Learning what a ferredoxin-type domain wants from a minibinder

The target is a 2Fe-2S ferredoxin-type domain-containing protein from Nitrospirota.

Target sequence: MSKKKVSVTFQPQNIIAEGEEGDSILNIAIEHDIPLDHNCGGNCACTTCHVIVKKGMESLSGIDEDEEDMLDKAKDLTLTSRLGCQAHVYGDVIVEIPGK

Starting binder, a 76-residue minibinder: GERYRMLDPDGRPSGDPVVELIEYANPYAIIARSIDSGAIYAARLLKSNRYRIREAEGVSEDDRERLRRSFLVPLN

Here is the predicted structure of the unmutated complex.
Amino acid sequence: MSKKKVSVTFQPQNIIAEGEEGDSILNIAIEHDIPLDHNCGGNCACTTCHVIVKKGMESLSGIDEDEEDMLDKAKDLTLTSRLGCQAHVYGDVIVEIPGK
Amino acid sequence: GERYRMLDPDGRPSGDPVVELIEYANPYAIIARSIDSGAIYAARLLKSNRYRIREAEGVSEDDRERLRRSFLVPLN
């Protein structure tokens, strides 16, 4: 079975990055040299991969309590904030990297 | 509309005893209003099927911070 292609648009850079279904936002950012910090290496142990979902929240994997507990420590948390290492992509999304 | 009780992480009553759904902010987040106080809460759905409070209006700043650990759970 071939995997379907998905896209993540990163703001404020407005870069459209293509990936495969099931990739995390962080994985796609790394593959496309998008400057998304990930001090803990994507292990849900920091908030540096915090992104704000602008469109396509329904296309992301659900939120675990571990992710939500870690997000509770983030600055400028919003109702659509995710950790880029924990959010897996199954459709087209637009995210903003806060502080960029 | 749909009603929720407010519980702390240990499952004990926290904050307002009953809130009522006003609207869905997005597919994974609700806005609810306390029946007693009129306070407004925004909460988002986790995989555990509980809504974790993220924002609160009409409460003190100390209560706002404390209630961020609370959940909205459907009434039966």

Every structure and every outcome below is computed, not measured, so read the effects as likely but unverified.

Problem: The starting design is the first parent. R44 and R50 sit on neighboring strands of the binder, and E55 ends the second of them. Before I put R44Q, R50Y and E55Y on the order sheet, tell me: do they hurt binding to the target?

Solution: No, together they are predicted to be essentially neutral, and the parent stays. R44 pairs with target E68, packs against I63 and hydrogen-bonds to the backbone of L79 and S81; Q44 keeps only I63. Y50 gives up a salt bridge to E65, and Y55 gives up packing on L79. Binder residues A29 and R54 pick up contacts around T78 and L79, which may offset the losses.

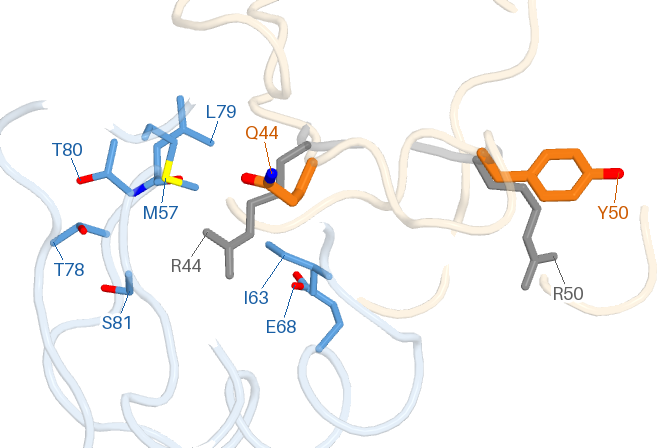
R44Q and R50Y near target residues M57, I63, E68, T78, L79, T80 and S81, with the old side chains gray, the new ones orange and the target's residues blue. The close-ups each come from a single predicted structure, whose polar contacts are dashed; only those that persist from model to model count as bonds in the text.

Problem: P9 lies in a binder loop and F71 on its last strand. Would P9R and F71Y be a gain or a loss for binding to the target?

Solution: A gain, by prediction, and the pair is carried forward as the new parent. P9 touches nothing, while R9 forms salt bridges with target E65 and D69. F71 only grazes E65; Y71 packs against it and adds a hydrogen bond. A positive charge and a hydroxyl probably both suit this acidic helix, though the design can't say which mutation matters more.

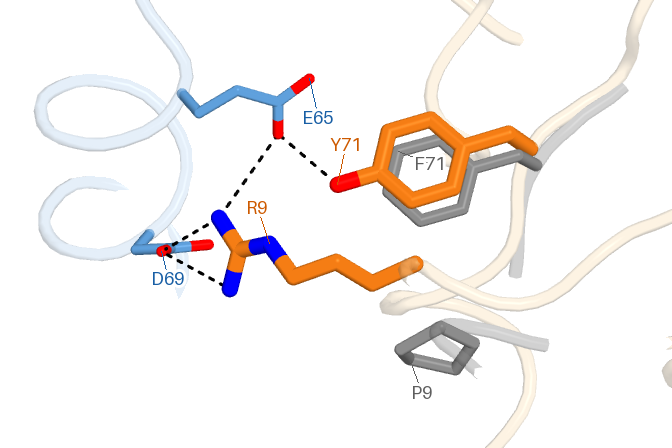
P9R and F71Y beside target residues E65 and D69.

Problem: R44 and R54 sit on adjacent strands of the binder. If we make R44M and R54L, do we lose affinity?

Solution: Yes, predicted affinity falls, and by a large margin, so the parent stays. R44 holds E68, I63 and the backbone of L79 and S81. R54 pairs with E68 and D72 and packs on L77 and L79. The model settles on no reliable docking for the double mutant, so there are no new contacts to compare. The likely reason is the loss of two positive charges facing acidic residues.

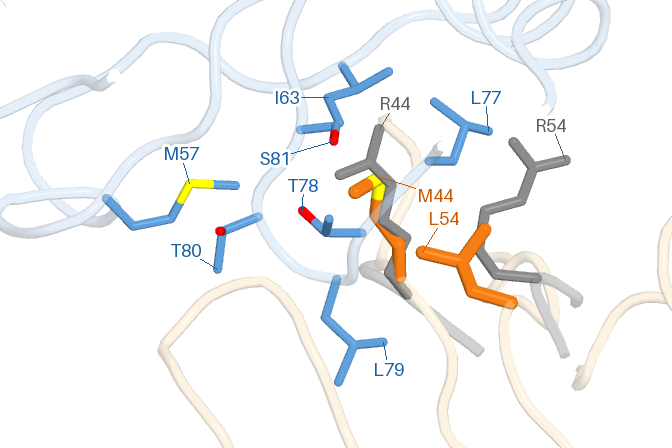
R44M and R54L near target residues M57, I63, L77, T78, L79, T80 and S81.

Problem: Y28 and S48 are both in binder loops. Before I put Y28L and S48Y on the order sheet, tell me: do they hurt binding to the target?

Solution: Yes, binding is predicted to suffer, and the parent stays. Y28 packs on target M57 and E58, while L28 reaches only M57. S48 hydrogen-bonds to E65, and Y48 makes no lasting contact. K47 also loses its packing on I63. Leucine is smaller than tyrosine and probably covers less surface, but the two mutations can't be separated.

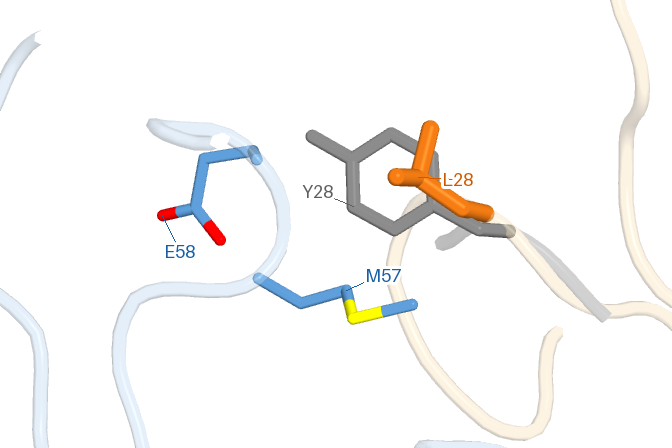
Y28L beside target residues M57 and E58.

Problem: R9 is in a loop, and A29 and R44 are on strands. Would R9A, A29K and R44K be a gain or a loss for binding to the target?

Solution: A loss, and a large one by prediction; the parent stays. R9 pairs with E65 and D69, R44 with E68, and A29 only brushes L79. The triple mutant has no dependable predicted docking, so the replacements can't be followed. R9A removes a charge that faces acids, a plausible part of the damage. R44K keeps its charge, so its share is unclear.

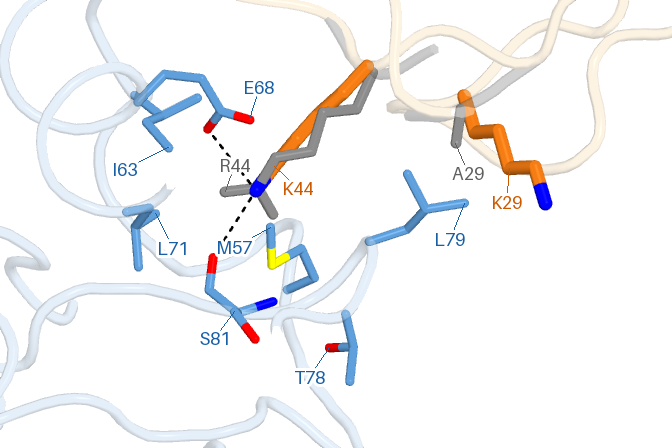
R44K and A29K near target residues M57, I63, E68, L71, T78, L79 and S81.

Problem: R44 and R52 are on neighboring binder strands. If we make R44M and R52W, do we lose affinity?

Solution: Yes, predicted affinity falls far below the parent's, and the parent stays. This time the contacts are visible. M44 packs on I63, L79 and T80 but loses the pairing with E68 and the backbone hydrogen bonds. R52 pairs with E65, D69 and D72; W52 merely packs on E68, L71 and D72. Binder residues K47, S48 and R50 lose polar contacts too. New packing probably can't repay that much lost charge pairing.

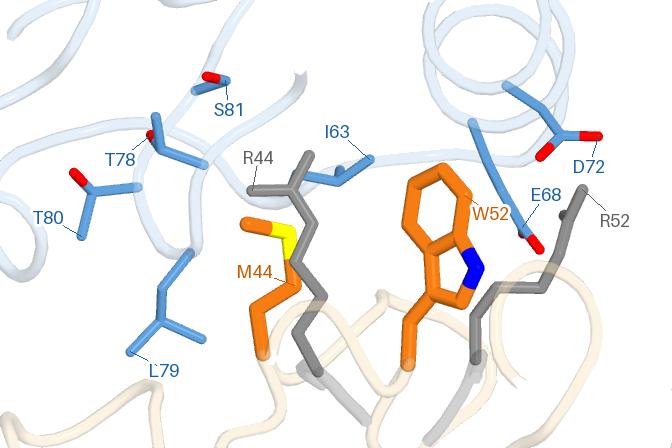
R44M and R52W near target residues I63, E68, D72, T78, L79, T80 and S81.

Problem: N26 is at the end of a binder strand. Before I put N26M on the order sheet, tell me: does it hurt binding to the target?

Solution: No, it's predicted to be essentially neutral, and the parent stays. N26 skims target L79 and T80, whereas M26 packs on both. Meanwhile Y28 lets go of M57. The larger, greasier side chain seems to gain in one place what the interface loses in another.

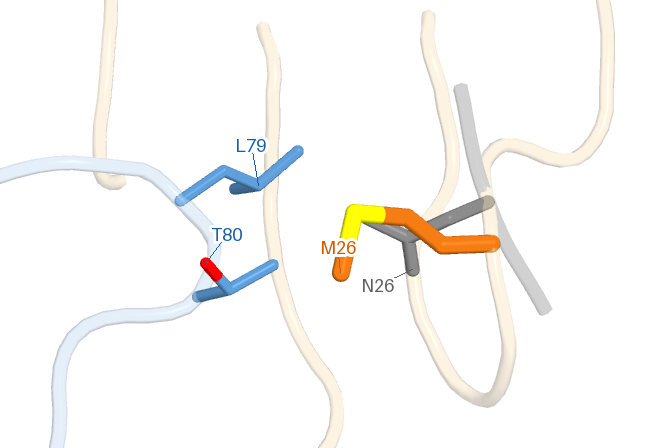
N26M beside target residues L79 and T80.

Problem: A29 sits on a binder strand. Would A29I be a gain or a loss for binding to the target?

Solution: A loss, according to the prediction, and the parent stays. Yet I29 packs on L79, which A29 hardly reaches, and E55 starts packing there as well. The contacts look richer, so they don't explain this result.

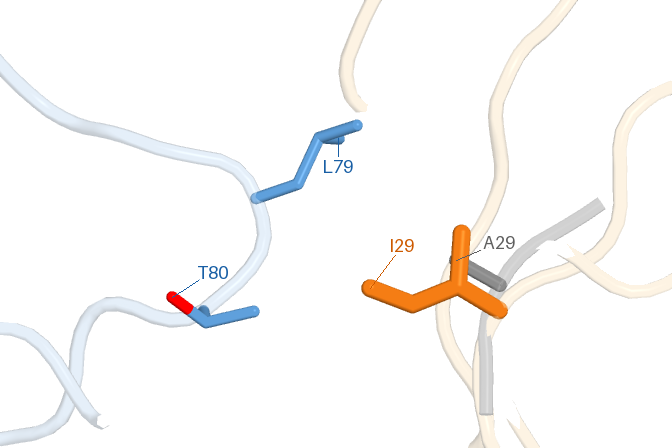
A29I beside target residues L79 and T80.

Problem: L45 and R52 are on strands, and K47 is in the loop between them. If we make L45M, K47R and R52Y, do we lose affinity?

Solution: Yes, predicted affinity drops sharply, and the parent stays. K47 packs on G62, I63 and D64, pairs with D64 and shares a backbone-to-backbone hydrogen bond with I63. R52 pairs with E65, D69 and D72. L45 makes only slight contact with I63. No trustworthy docking emerges for the mutant. R52Y takes away a charge facing three acids, a likely contributor, while K47R keeps its charge.

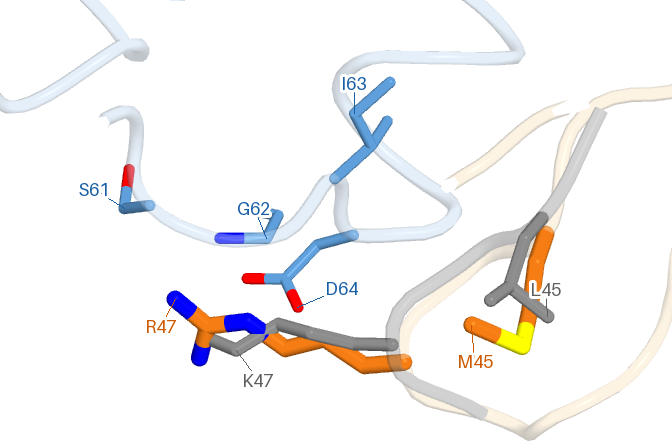
K47R and L45M near target residues S61, G62, I63 and D64.

Problem: R9 is in a loop, L67 on the binder's helix and Y71 on its last strand. Before I put R9P, L67A and Y71F on the order sheet, tell me: do they hurt binding to the target?

Solution: Yes, binding is predicted to suffer, and the parent stays. P9 loses both salt bridges, to E65 and D69. F71 still packs on E65 but lacks the hydrogen bond. Position 67 touches nothing before or after, and R52 loses its pairing with E65. Fewer polar partners for the acidic helix is the probable reason.

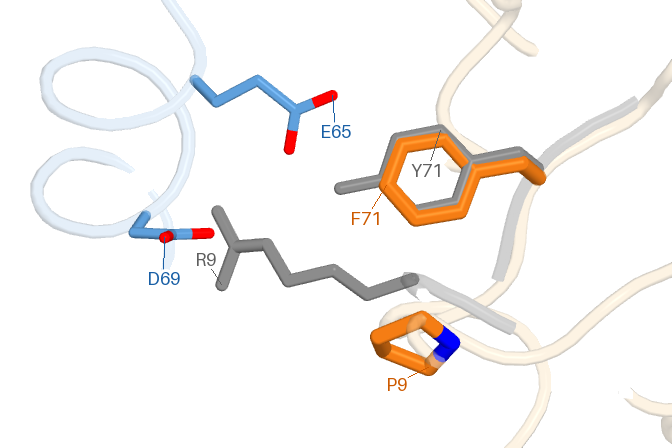
Y71F and R9P beside target residues E65 and D69.

Problem: Here are the strand residues R44 and R52 again. Would R44S and R52Y be a gain or a loss for binding to the target?

Solution: A loss, predicted to be large, and the parent stays. R44 pairs with E68 and R52 with E65, D69 and D72. Neither serine nor tyrosine carries a positive charge to replace them, which probably matters here. The mutant has no reliable docking of its own, so its contacts are unknown.

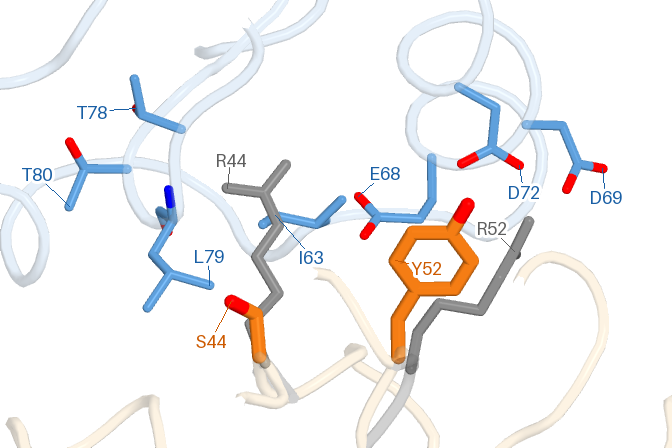
R44S and R52Y, with the variant laid onto the earlier design's pose, near target residues I63, E68, D69, D72, T78, L79 and T80.

Problem: D10 is in a loop, while A29 and L46 are on strands. If we make D10N, A29I and L46H, do we lose affinity?

Solution: No, we are predicted to gain it, and all three mutations go into the new parent. L46 packs on I63, E65 and E68. H46 packs on I63, D64 and E68 and hydrogen-bonds to E68, so a polar ring may suit this spot. I29 packs on L79, and position 10 touches nothing. K47, S48 and R50 each lose a polar contact, yet the design still comes out ahead. A29I alone was predicted to weaken the previous parent, so the benefit depends on its companions or the combination.

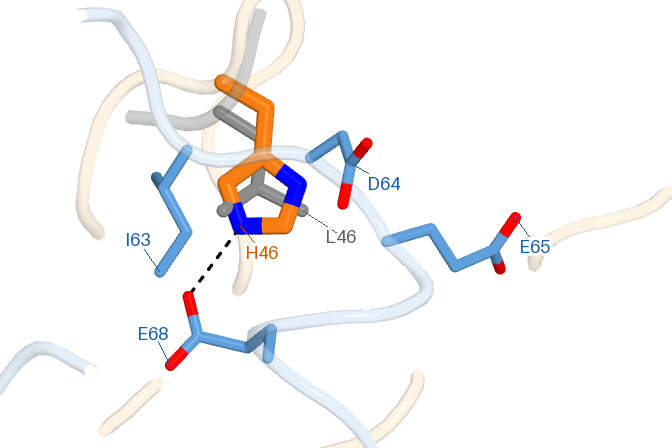
L46H near target residues I63, D64, E65 and E68.

Problem: R52 and E55 share a binder strand. Before I put R52T and E55L on the order sheet, tell me: do they hurt binding to the target?

Solution: Yes, binding is predicted to suffer badly, and the parent stays. R52 packs on E68 and pairs with D69 and D72, while E55 packs on L79. The mutant's docking is too uncertain to read. Threonine is short and uncharged, so it probably can't stand in for arginine beside those acids.

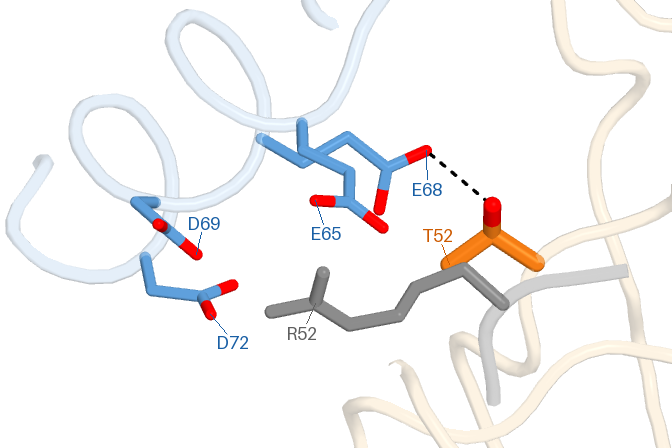
R52T near target residues E65, E68, D69 and D72.

Problem: N26M returns, now on the parent that carries I29 and H46. Would N26M be a gain or a loss for binding to the target?

Solution: A gain, the prediction says, and M26 joins the new parent. N26 has no lasting contact here, while M26 packs on T80 and P27 begins packing on E58. On the earlier parent the same mutation was neutral and cost Y28 its contact with M57. No such loss appears now, which may be the difference.

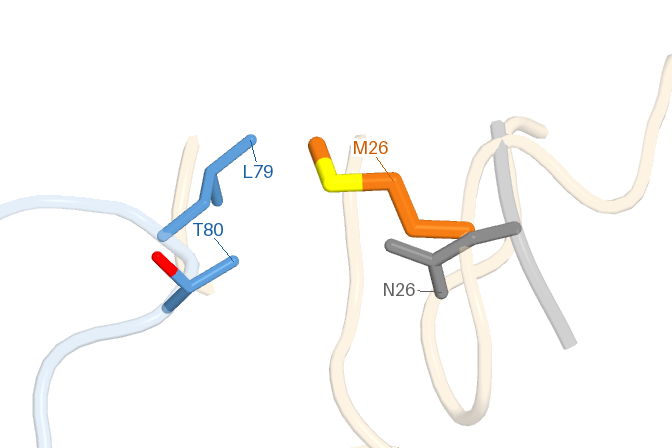
N26M beside target residues L79 and T80.

Problem: R54 sits on a strand near the middle of the interface. If we make R54A, do we lose affinity?

Solution: Yes, predicted affinity falls steeply, and the parent stays. R54 packs on E68 and L79 and pairs with E68 and D72. Alanine has neither the charge nor the length to do this, the likely reason. The mutant gets no dependable docking, but as a single mutation it shows clearly how much the prediction leans on R54.

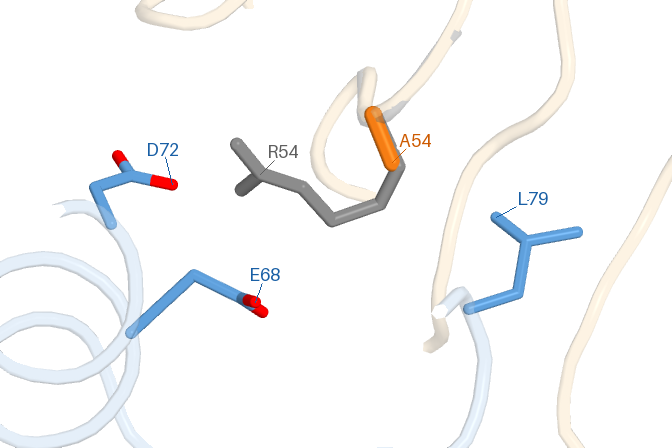
R54A, with the variant laid onto the earlier design's pose, near target residues E68, D72 and L79.

Problem: I29, R44 and H46 are all strand residues. Before I put I29M, R44L and H46Q on the order sheet, tell me: do they hurt binding to the target?

Solution: Yes, a large loss of binding is predicted, and the parent stays. M29 still packs on L79. Q46 keeps its hydrogen bond to E68 but drops I63 and D64. L44 swaps I63, E68 and the backbone of L79 and S81 for packing on M57. Losing the charge at 44 is a probable cause, though the three changes came together.

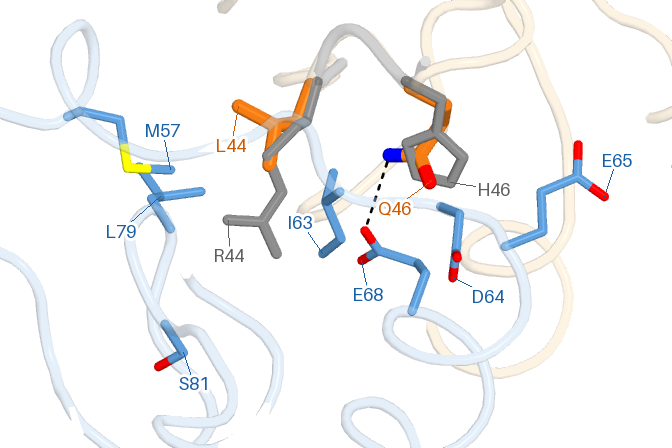
R44L and H46Q near target residues M57, I63, D64, E65, E68, L79 and S81.

Problem: R9 is in its loop and I29 on its strand. Would R9M and I29V be a gain or a loss for binding to the target?

Solution: A loss, again predicted to be large, and the parent stays. R9 packs on E65 and pairs with E65 and D69, while M9 makes no steady contact. V29 is smaller than isoleucine and loses L79. R50 gains a salt bridge to E65, but that evidently isn't enough. The lost charge at 9 is a likely factor.

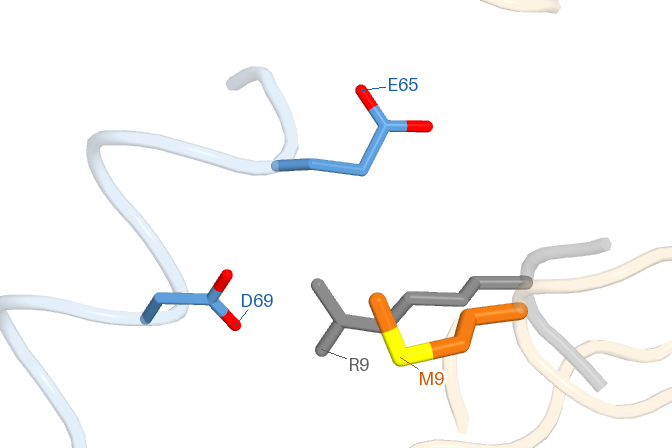
R9M beside target residues E65 and D69.

The best design is therefore the parent carrying P9R, D10N, N26M, A29I, L46H and F71Y, predicted to be far better than the start.

Final binder: GERYRMLDRNGRPSGDPVVELIEYAMPYIIIARSIDSGAIYAARLHKSNRYRIREAEGVSEDDRERLRRSYLVPLN

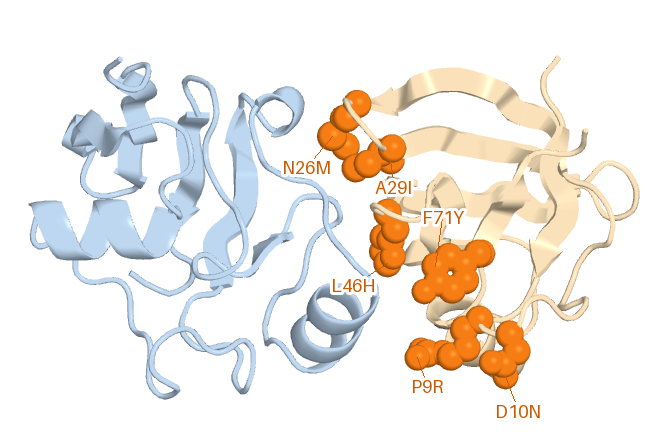
The whole final complex, with the target pale blue, the binder pale orange and the side chains that differ from the start shown as orange spheres.

What does this target want from a binder? Above all, the predictions favor positive charge facing its acidic residues E65, E68, D69 and D72. R54 has the clearest support, since changing it alone is predicted to be very costly. R52 and R9 point the same way, as every uncharged replacement came with a predicted loss, but always alongside other mutations. R44 is less settled: four replacements, including lysine, appeared in much weaker designs, while glutamine sat in a neutral one. Keeping arginine is the safer bet.

Around that charged core, position 71 seems to favor tyrosine, which can hydrogen-bond to E65, and position 46 a polar ring that meets both I63 and E68. Tyrosine at 28 looks worth keeping against M57 and E58. Near L79 and T80, greasy side chains at 26 and 29 can help, but their value depends on the rest of the design. The main thing to avoid is trading arginines for neutral side chains, even when the replacement packs well.